Fitting a Minibinder to a PIN Family Toxin

A protein surface that mixes oily and polar groups poses two problems at once. A binder gains by covering the nonpolar side chains, but it pays for each amide or charge that it strips of water without supplying a new partner. The site considered here has leucines, valines and a tryptophan alongside asparagines and acidic residues. It belongs to a putative toxin-antitoxin system toxin component of the PIN family, from Planctomycetota.

Target sequence: MRIFFDTNVYVAEALLGEWAEAMISATVRAAWRIFISDDVLDEIQRVLTDDLGFSARLARLTRQRCVRRSICIREIASRHEVPGDPADSPILRAALAASADYLVTNDQHLLELDPYEGLRIISMSAYHELLKNEGLIP

Starting minibinder, 93 residues: SSSEKEQIKFILKLILDIAKQLKGNPKVQKELEKKVEELLKNFDVSEESIEKLKKLAEAVVKISKSRKAKIINFVVTFLSEQYKKEKKEEKKN

This is the structural model for those sequences.
């Protein structure tokens, strides 16, 4: 499986610890490939420091953990857009450039596009249920 | 656990920060601040307090519509779902 997580999935992991960590850890243990772009990595770091008040050190450590677990891909300019939220267009483009099977997000404007050109766009809850059905989490 | 309690208190403080920055709705701002402060005052992890947290996050994102508010609502929604699963597992044991 080729998985692309939205920025907010990683932010949930940073805020909730063990409650959110299990989903990403199960993906890694399954040897499923996690893809991430530099834009998502930059956004994680900005959100943690600028929006959520984390120290620069803690935000950098979070970024490094995301890099270690993932295949970093380069952004590719494309015509793909999120009409209801153009700011999310880079995430859609990156997931497509990675040839992801799933983009995991709770953003309603992204979810409305499912299915998108061979990409499934599913909620964090639906991904958790997918992992449970695969026997990868309890 | 005390770790869970502190994580949720941190999230409540983030909601309070957003509420304090709401423009154009002073009555709503004050009401949200009061509700957040009341929940923080005697906070303990329970189904009731998690539901109050969820309603606060939903109210804040509806008004603020900022990226910070959307992130917090996302996180709180996930937290609420995991807490319910955890309590269901405990009842089975």
């Amino acid at each position: 499986m080729r998985i692309f997580f939205d920025t907010n999935v990683y932010v949930a992991e940073a805020l909730l610890g063990e409650w959110a960590e299990a989903m990403i850890s199960a993906t890694v243990r399954a040897a499923w490939r996690i893809f991430i772009s530099d834009d998502v990595l930059d956004e994680i770091q900005r959100v943690l420091t600028d929006d959520l008040g984390f120290s620069a050190r803690l935000a950098r450590l979070t970024r490094q953990r995301c890099v270690r677990r993932s295949i970093c891909i380069r952004e590719i300019a494309s015509r793909h857009e999120v009409p209801g939220d153009p700011a999310d267009s880079p995430i859609l483009r990156a997931a497509l450039a990675a040839s992801a099977d799933y983009l995991v997000t709770n953003d309603q404007h992204l979810l409305e596009l499912d299915p998108y050109e061979g990409l499934r766009i599913i909620s964090m809850s639906a991904y958790h249920e997918l992992l449970k059905n695969e026997g990868l989490i309890p | 656990s005390s770790s869970e309690k502190e994580q949720i208190k941190f999230i409540l403080k983030l909601i309070l920060d957003i509420a304090k920055q709401l423009k154009g709705n002073p009555k709503v701002q004050k009401e949200l601040e009061k509700k957040v402060e009341e929940l923080l005052k005697n906070f303990d992890v329970s189904e009731e307090s998690i539901e109050k947290l969820k309603k606060l996050a939903e109210a804040v994102v509806k008004i603020s519509k900022s990226r910070k508010a959307k992130i917090i609502n996302f996180v709180v929604t996930f937290l609420s779902e995991q807490y319910k699963k955890e309590k269901k597992e405990e009842k089975k044991n």

All the structures here are computer models, and every effect on binding is predicted from them rather than measured.

The binder starts out touching the target with two helices. In helix 1, Glu4 and Ile8 lie against target Trp19, while Gln7, Phe10 and Leu14 meet target leucines. In helix 4, Val75, Phe78 and Leu79 cover the nonpolar patch around target Leu16 and Trp19, Phe74 lies by target Asn8 and Asn106, and Arg67 pairs with target Glu43 and Asp51. Every replacement is made in the binder, and each mutant is built from the running best and compared with it.

The first mutant changes Ile8 to Leu, Phe74 to Trp and Leu79 to Trp. Due to these replacements, the predicted interaction is undermined. Ile8 and Leu79 originally rest on target Trp19, and Phe74 reaches target Met124. The mutant cannot be placed reliably on the target, so crowding by the tryptophans is only a guess.

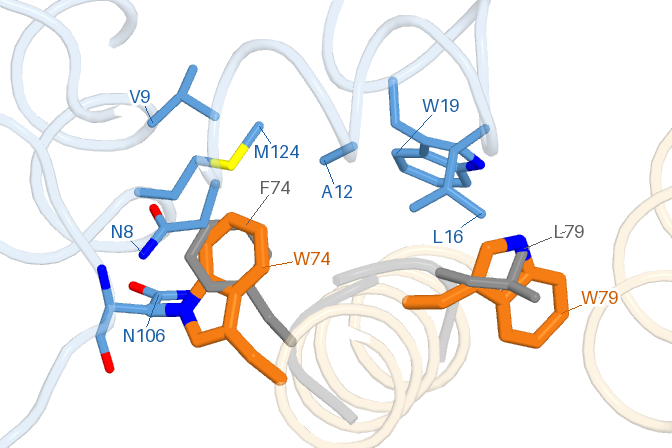
Phe74 to Trp and Leu79 to Trp near target Asn8, Leu16, Trp19 and Asn106, with old side chains gray, new ones orange and target residues blue. Throughout, dashed lines are the polar contacts of just the one model drawn; the discussion ignores those that don't recur across predictions.

Next comes Leu79 to Tyr alone, and its computed binding is weaker than that of the running best. No trustworthy arrangement emerges, but the space that leucine fills beside target Leu16 and Trp19 may be too tight for an aromatic ring.

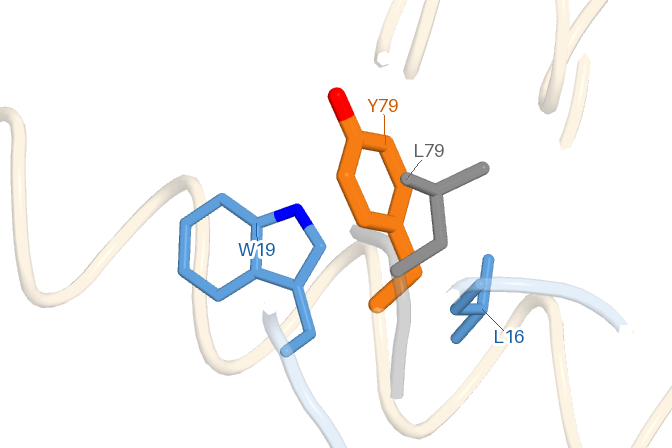
Leu79 to Tyr beside target Leu16 and Trp19.

With Arg67 to Phe and Gln82 to Asn, the mutant is predicted to bind less strongly than the running best. Its position is uncertain. Gln82 only grazes the target, so suspicion falls on phenylalanine, which cannot reproduce the arginine's salt bridges to target Glu43 and Asp51.

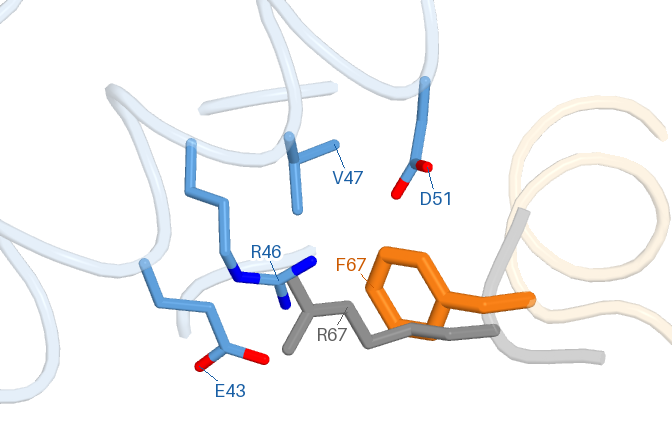
Arg67 to Phe near target Glu43, Arg46 and Asp51.

Due to Arg67 to Glu, Lys68 to Leu and Val75 to Arg, the modelled interaction is severely undermined. There is no dependable structure, but the chemistry suggests several faults. Positive charges disappear beside target Asp51, an acid arrives among acids, and arginine enters the nonpolar space formed by target Ala12, Leu15 and Leu16.

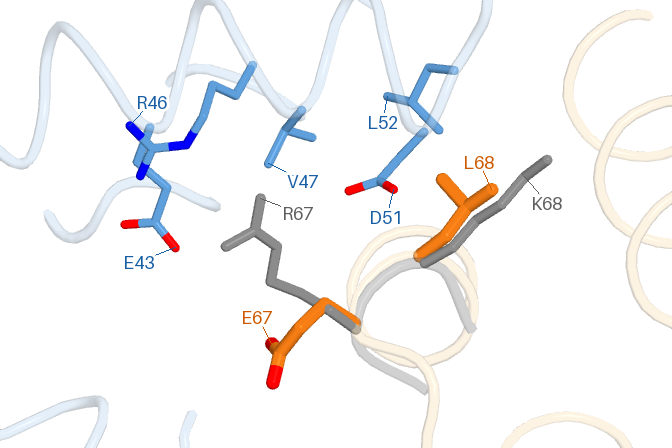
Arg67 to Glu and Lys68 to Leu, laid onto the earlier design's pose, near target Glu43, Arg46 and Asp51.

For Phe78 to Leu, predicted binding is weaker than that of the running best. The phenyl ring spans target Leu16, Trp19, Ala20 and Met124. Leucine probably covers less of this broad patch, although the model does not settle where the mutant sits.

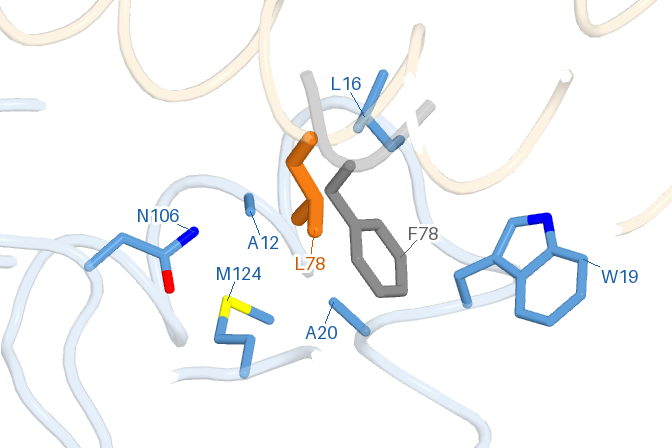
Phe78 to Leu among target Leu16, Trp19, Ala20 and Met124.

The Phe74 to Asn mutant is expected to bind far more strongly than the running best. Asparagine gives up target Met124 but stays against target Asn8 and Asn106, and its backbone now hydrogen-bonds to the latter. A small amide plausibly suits these polar neighbors better than a phenyl ring. Elsewhere, binder Arg67 trades target Asp51 for Asp88 and escapes the like charge of target Arg46, while binder Lys70 gains salt bridges to target Asp85 and Asp88. This mutant becomes the running best.

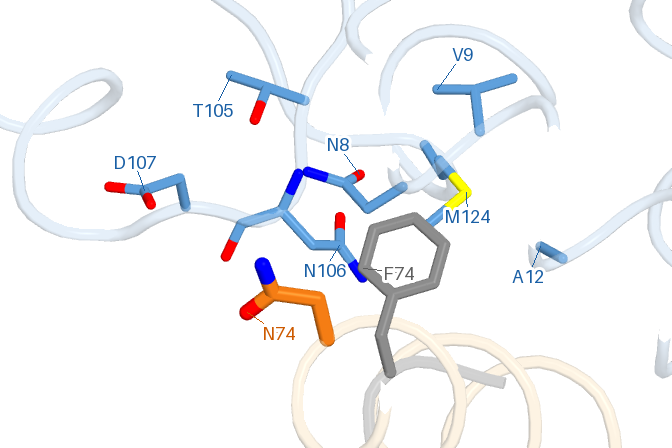
Phe74 to Asn near target Asn8, Asn106 and Met124.

Due to Phe78 to Leu and Gln82 to Phe, the predicted interaction is greatly weakened. Leu78 keeps target Met124 and finds Asn106, but lets go of target Leu16, Trp19, Ala20, Met23 and Ser125. Phe82 reaches target Trp19 and Ala20 at the cost of a hydrogen bond to target Ser125. A ring one turn along the helix apparently cannot stand in for Phe78.

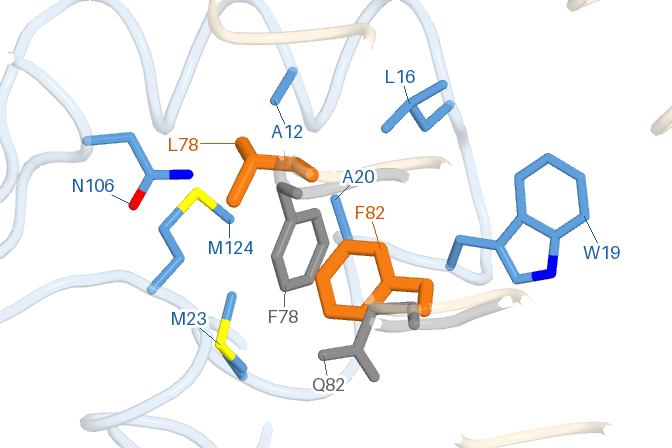
Phe78 to Leu and Gln82 to Phe near target Trp19, Ala20 and Met124.

When the replacement is Gln7 to Leu, computed binding is much weaker than that of the running best. Glutamine both touches target Leu16 and hydrogen-bonds to its backbone. Leucine keeps the touch and adds target Leu15, but has no polar tip. The extra nonpolar contact seems a poor exchange for a backbone partner.

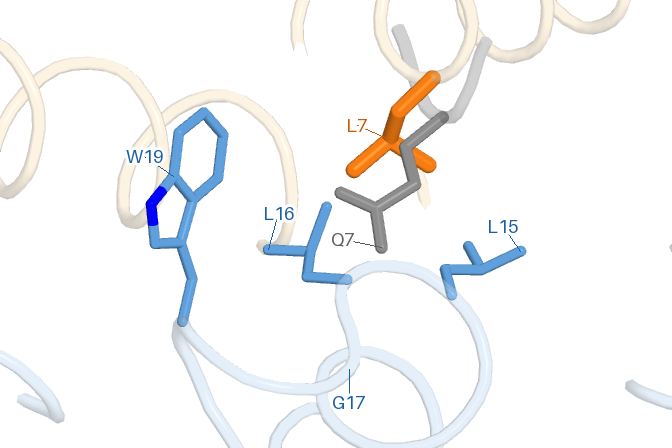
Gln7 to Leu beside target Leu15, Leu16 and Gly17.

A mutant combining Gln7 to Asn, Lys70 to Tyr and Ile71 to Asn is predicted to bind less strongly than the running best. Asn7 preserves the hydrogen bond but no longer packs against target Leu16. Tyr70 forfeits the salt bridges to target Asp85, Asp88 and Asp107, and Asn71 keeps target Val11 but loses Asn8. Any of these losses could contribute.

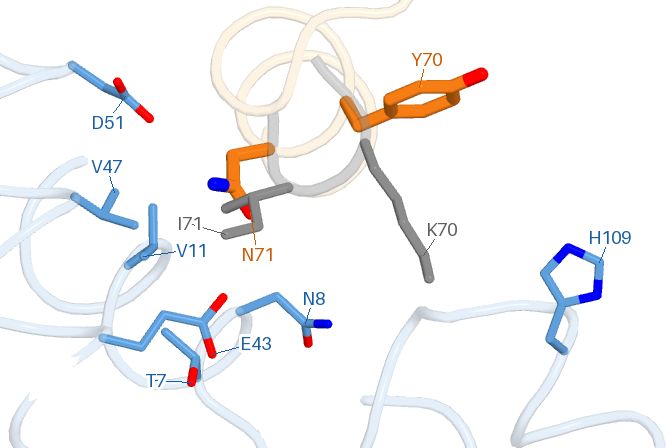
Ile71 to Asn and Lys70 to Tyr near target Asn8, Val11 and Glu43.

Due to Ile71 to Tyr and Leu79 to Gly, the modelled interaction is reinforced. Isoleucine reaches only target Asn8 and Val11, whereas tyrosine adds target Thr7 and Val47 and a hydrogen bond to target Glu43. A ring ending in a hydroxyl can serve both nonpolar and acidic neighbors. Gly79 retains little contact with target Leu16 and Trp19, so tyrosine is the likelier source of the gain, though neither replacement is tested alone. Both are carried forward.

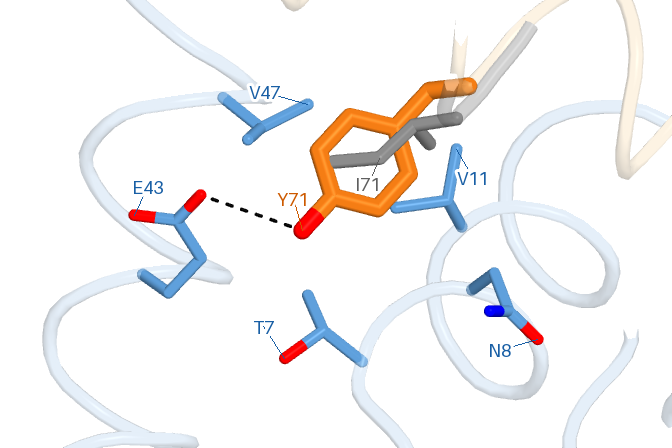
Ile71 to Tyr among target Thr7, Asn8, Val11, Glu43 and Val47.

For Gln7 to Glu, predicted binding is far weaker than that of the running best. Glutamate has nearly the same shape and still touches target Leu16, but the hydrogen bond to that residue's backbone disappears. A carboxylate cannot donate a hydrogen bond as an amide can, and its unpaired charge may be costly here.

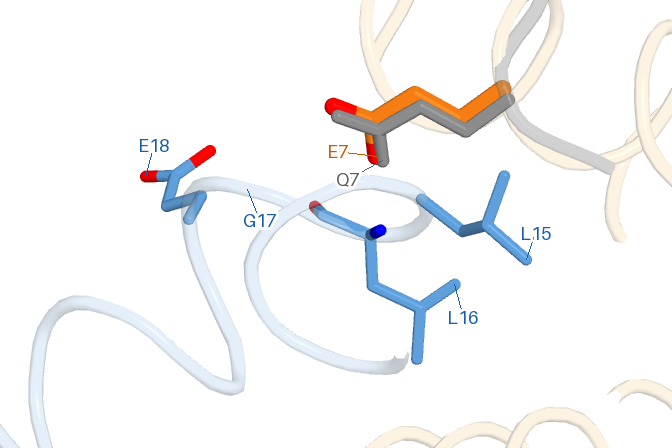
Gln7 to Glu near target Leu16, Gly17 and Glu18.

With Glu4 to Asp, Thr77 to Lys and Lys85 to Arg, the mutant is expected to bind much less strongly than the running best. Asp4 lies close to target Glu18, and Lys77 finds no lasting partner. Arg85 hydrogen-bonds to target His128, but loses the salt bridge to target Glu129 and approaches target Lys132. Repulsion between like charges is a reasonable explanation.

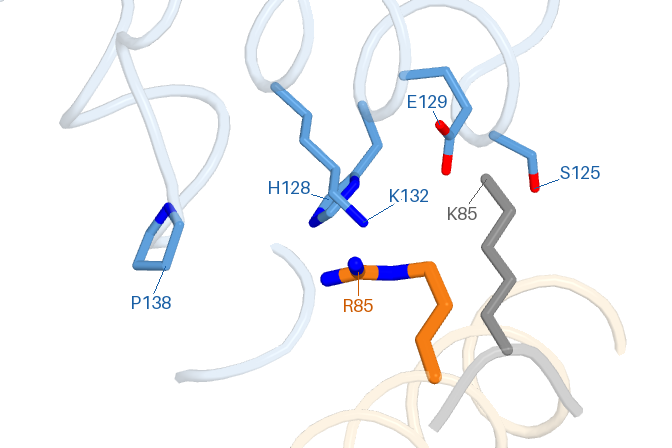
Lys85 to Arg near target His128, Glu129 and Lys132.

Due to Val61 to Tyr, Asn74 to Gln and Lys85 to Leu, the predicted interaction is strengthened. Glutamine, longer by a methylene, adds a hydrogen bond to target Asn8. It keeps the bond from its own backbone to target Asn106, though not the one to that residue's backbone. Tyr61, in helix 3, makes no consistent target contact, and Leu85 gives up the salt bridge to target Glu129. The bond to target Asn8 is an appealing explanation, but the credit cannot be divided. All three replacements enter the running best.

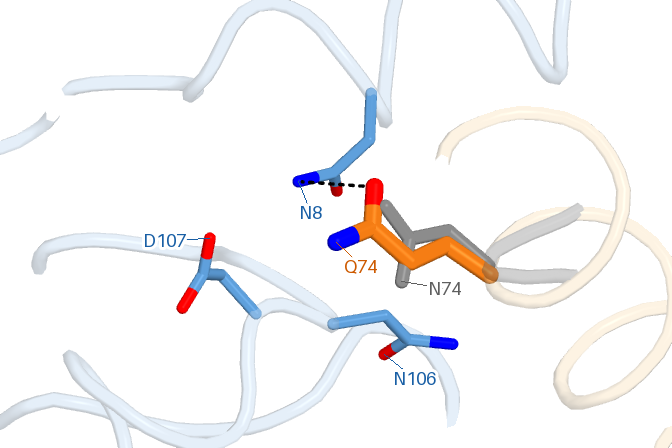
Asn74 to Gln beside target Asn8, Asn106 and Asp107.

For Gln82 to Met, computed binding is on par with that of the running best. Methionine lies against target Trp19 and His128 as glutamine does, without the hydrogen bond to the histidine. That bond appears dispensable, but with nothing gained, Gln82 stays.

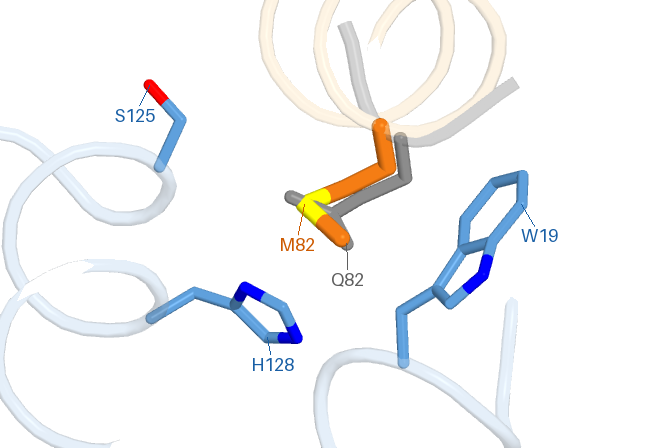
Gln82 to Met near target Trp19, Ser125 and His128.

The Glu4 to Ile mutant is predicted to bind about as strongly as the running best. Isoleucine keeps target Trp19 and adds Glu18. Binder Ile11 gains contact with target Leu16 while binder Gln7 loses its hydrogen bond there, which suggests that this loss can sometimes be offset. The replacement is not kept.

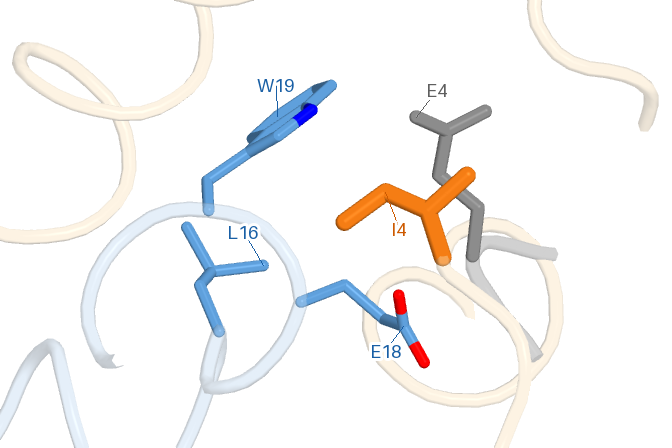
Glu4 to Ile beside target Glu18 and Trp19.

Due to Tyr71 to Glu and Leu85 to Tyr, the modelled interaction is badly undermined. The mutant has no reliable placement. Since Leu85 merely brushes the target, the likelier fault is at position 71, where the ring is removed and an acid replaces the hydrogen-bond partner of target Glu43.

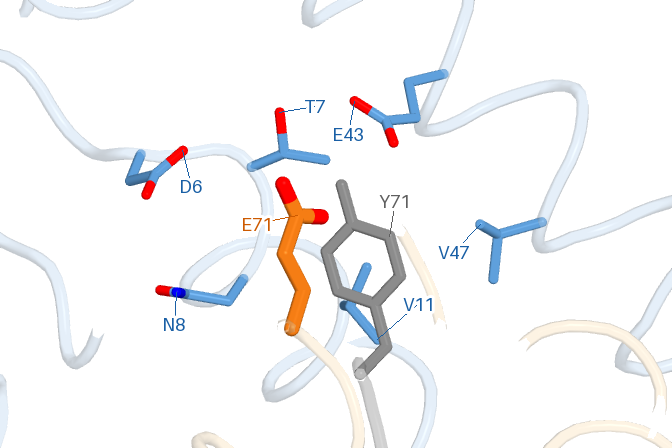
Tyr71 to Glu near target Asn8, Val11, Glu43 and Val47.

For Arg67 to Ala, Val75 to Ala and Phe78 to Trp together, predicted binding is weaker than that of the running best. Ala67 loses target Val47 and the salt bridge that arginine now makes to target Asp51. Ala75 retains target Ala12 but not Val11, Leu15 or Leu16. Trp78, despite its size, misses target Leu16 and Met23. The larger ring apparently does not make up for the shortened side chains.

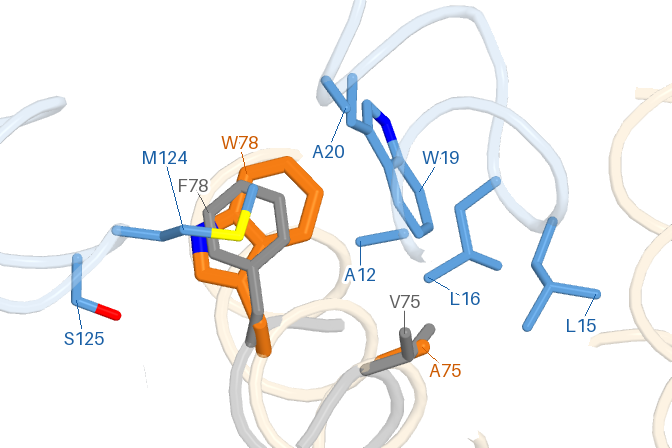
Phe78 to Trp and Val75 to Ala near target Ala12, Leu16, Trp19 and Met124.

With Leu14 to Met and Lys68 to Tyr, the mutant is expected to bind far less strongly than the running best. Met14 keeps target Leu52 and adds Leu15, and Tyr68 preserves the packing and hydrogen bond at target Asp51. These contacts do not explain the result, although removing a positive charge beside an acid may matter.

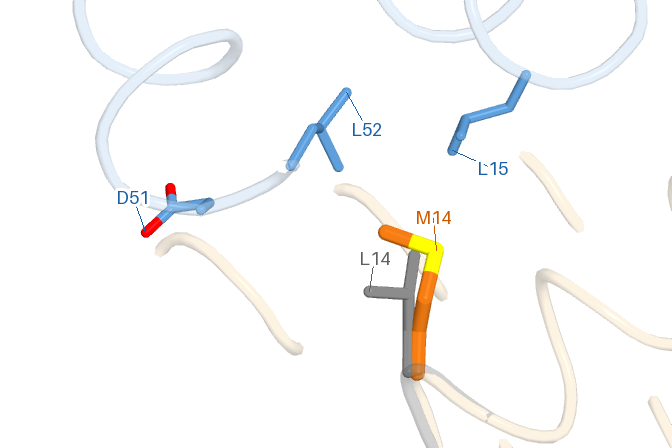
Leu14 to Met near target Leu15, Asp51 and Leu52.

After Gln7 to Glu, Ala59 to Ser and Gln82 to Met, the predicted interaction is essentially undisturbed. Here Glu7 touches target Leu15 and Leu16 and hydrogen-bonds to the backbone of target Gly17. Finding a partner may be why glutamate is tolerated this time, but the surrounding sequence also differs. Ser59 has no stable target contact, and Met82 lies against target Trp19, Ser125 and His128. The running best is unchanged.

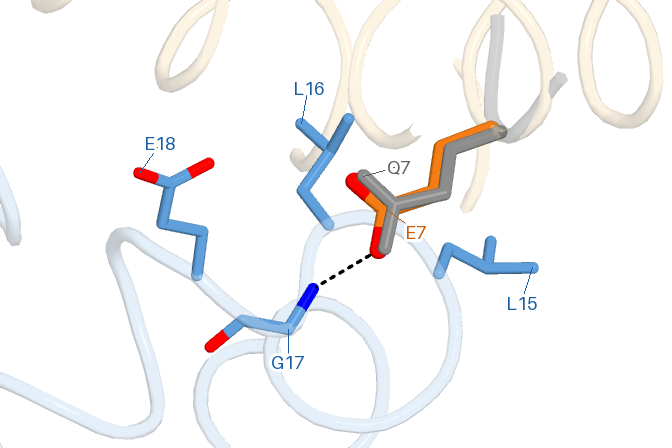
Gln7 to Glu beside target Leu15, Leu16 and Gly17.

The best design overall therefore carries Val61 to Tyr, Ile71 to Tyr, Phe74 to Gln, Leu79 to Gly and Lys85 to Leu. Its predicted binding is far stronger than that of the starting design, and its interface is modelled with confidence.

Final sequence: SSSEKEQIKFILKLILDIAKQLKGNPKVQKELEKKVEELLKNFDVSEESIEKLKKLAEAVYKISKSRKAKYINQVVTFGSEQYKLEKKEEKKN

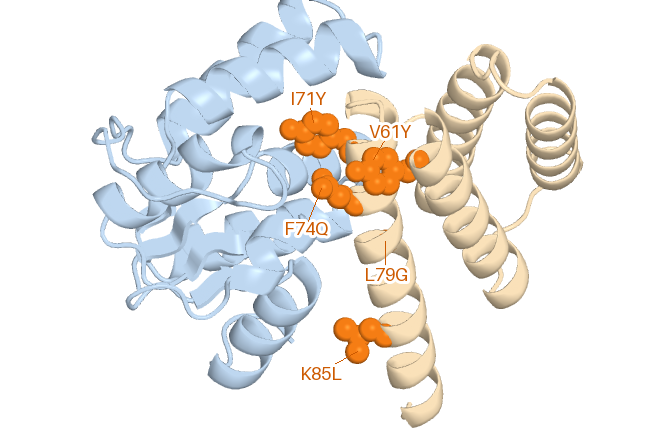
The whole final complex, with the target pale blue, the binder pale orange and the side chains that differ from the start as orange spheres.

The predictions favor a binder whose helix 4 matches the target's chemistry patch by patch. Binder Val75 and Phe78 cover the nonpolar surface around target Leu16 and Trp19. Position 74 does best with an amide facing target Asn8 and Asn106, the only gain traced to a single replacement. Tyrosine at 71 appears to suit the stretch from target Val11 to Glu43, and the favored designs keep positive side chains at 67 and 68, near target acids. On helix 1, position 7 seems to prefer a polar side chain that both packs against target Leu16 and finds a backbone partner, as glutamine does.

Binder positions 4 and 82 tolerate isoleucine and methionine, respectively. The predictions disfavor leucine at 7 or 78 and an aromatic ring at 79. Less certainly, because the evidence comes from combined replacements, they also warn against acids at 67 or 71, a charged or shortened side chain at 75, and any charge placed beside a like charge on the target.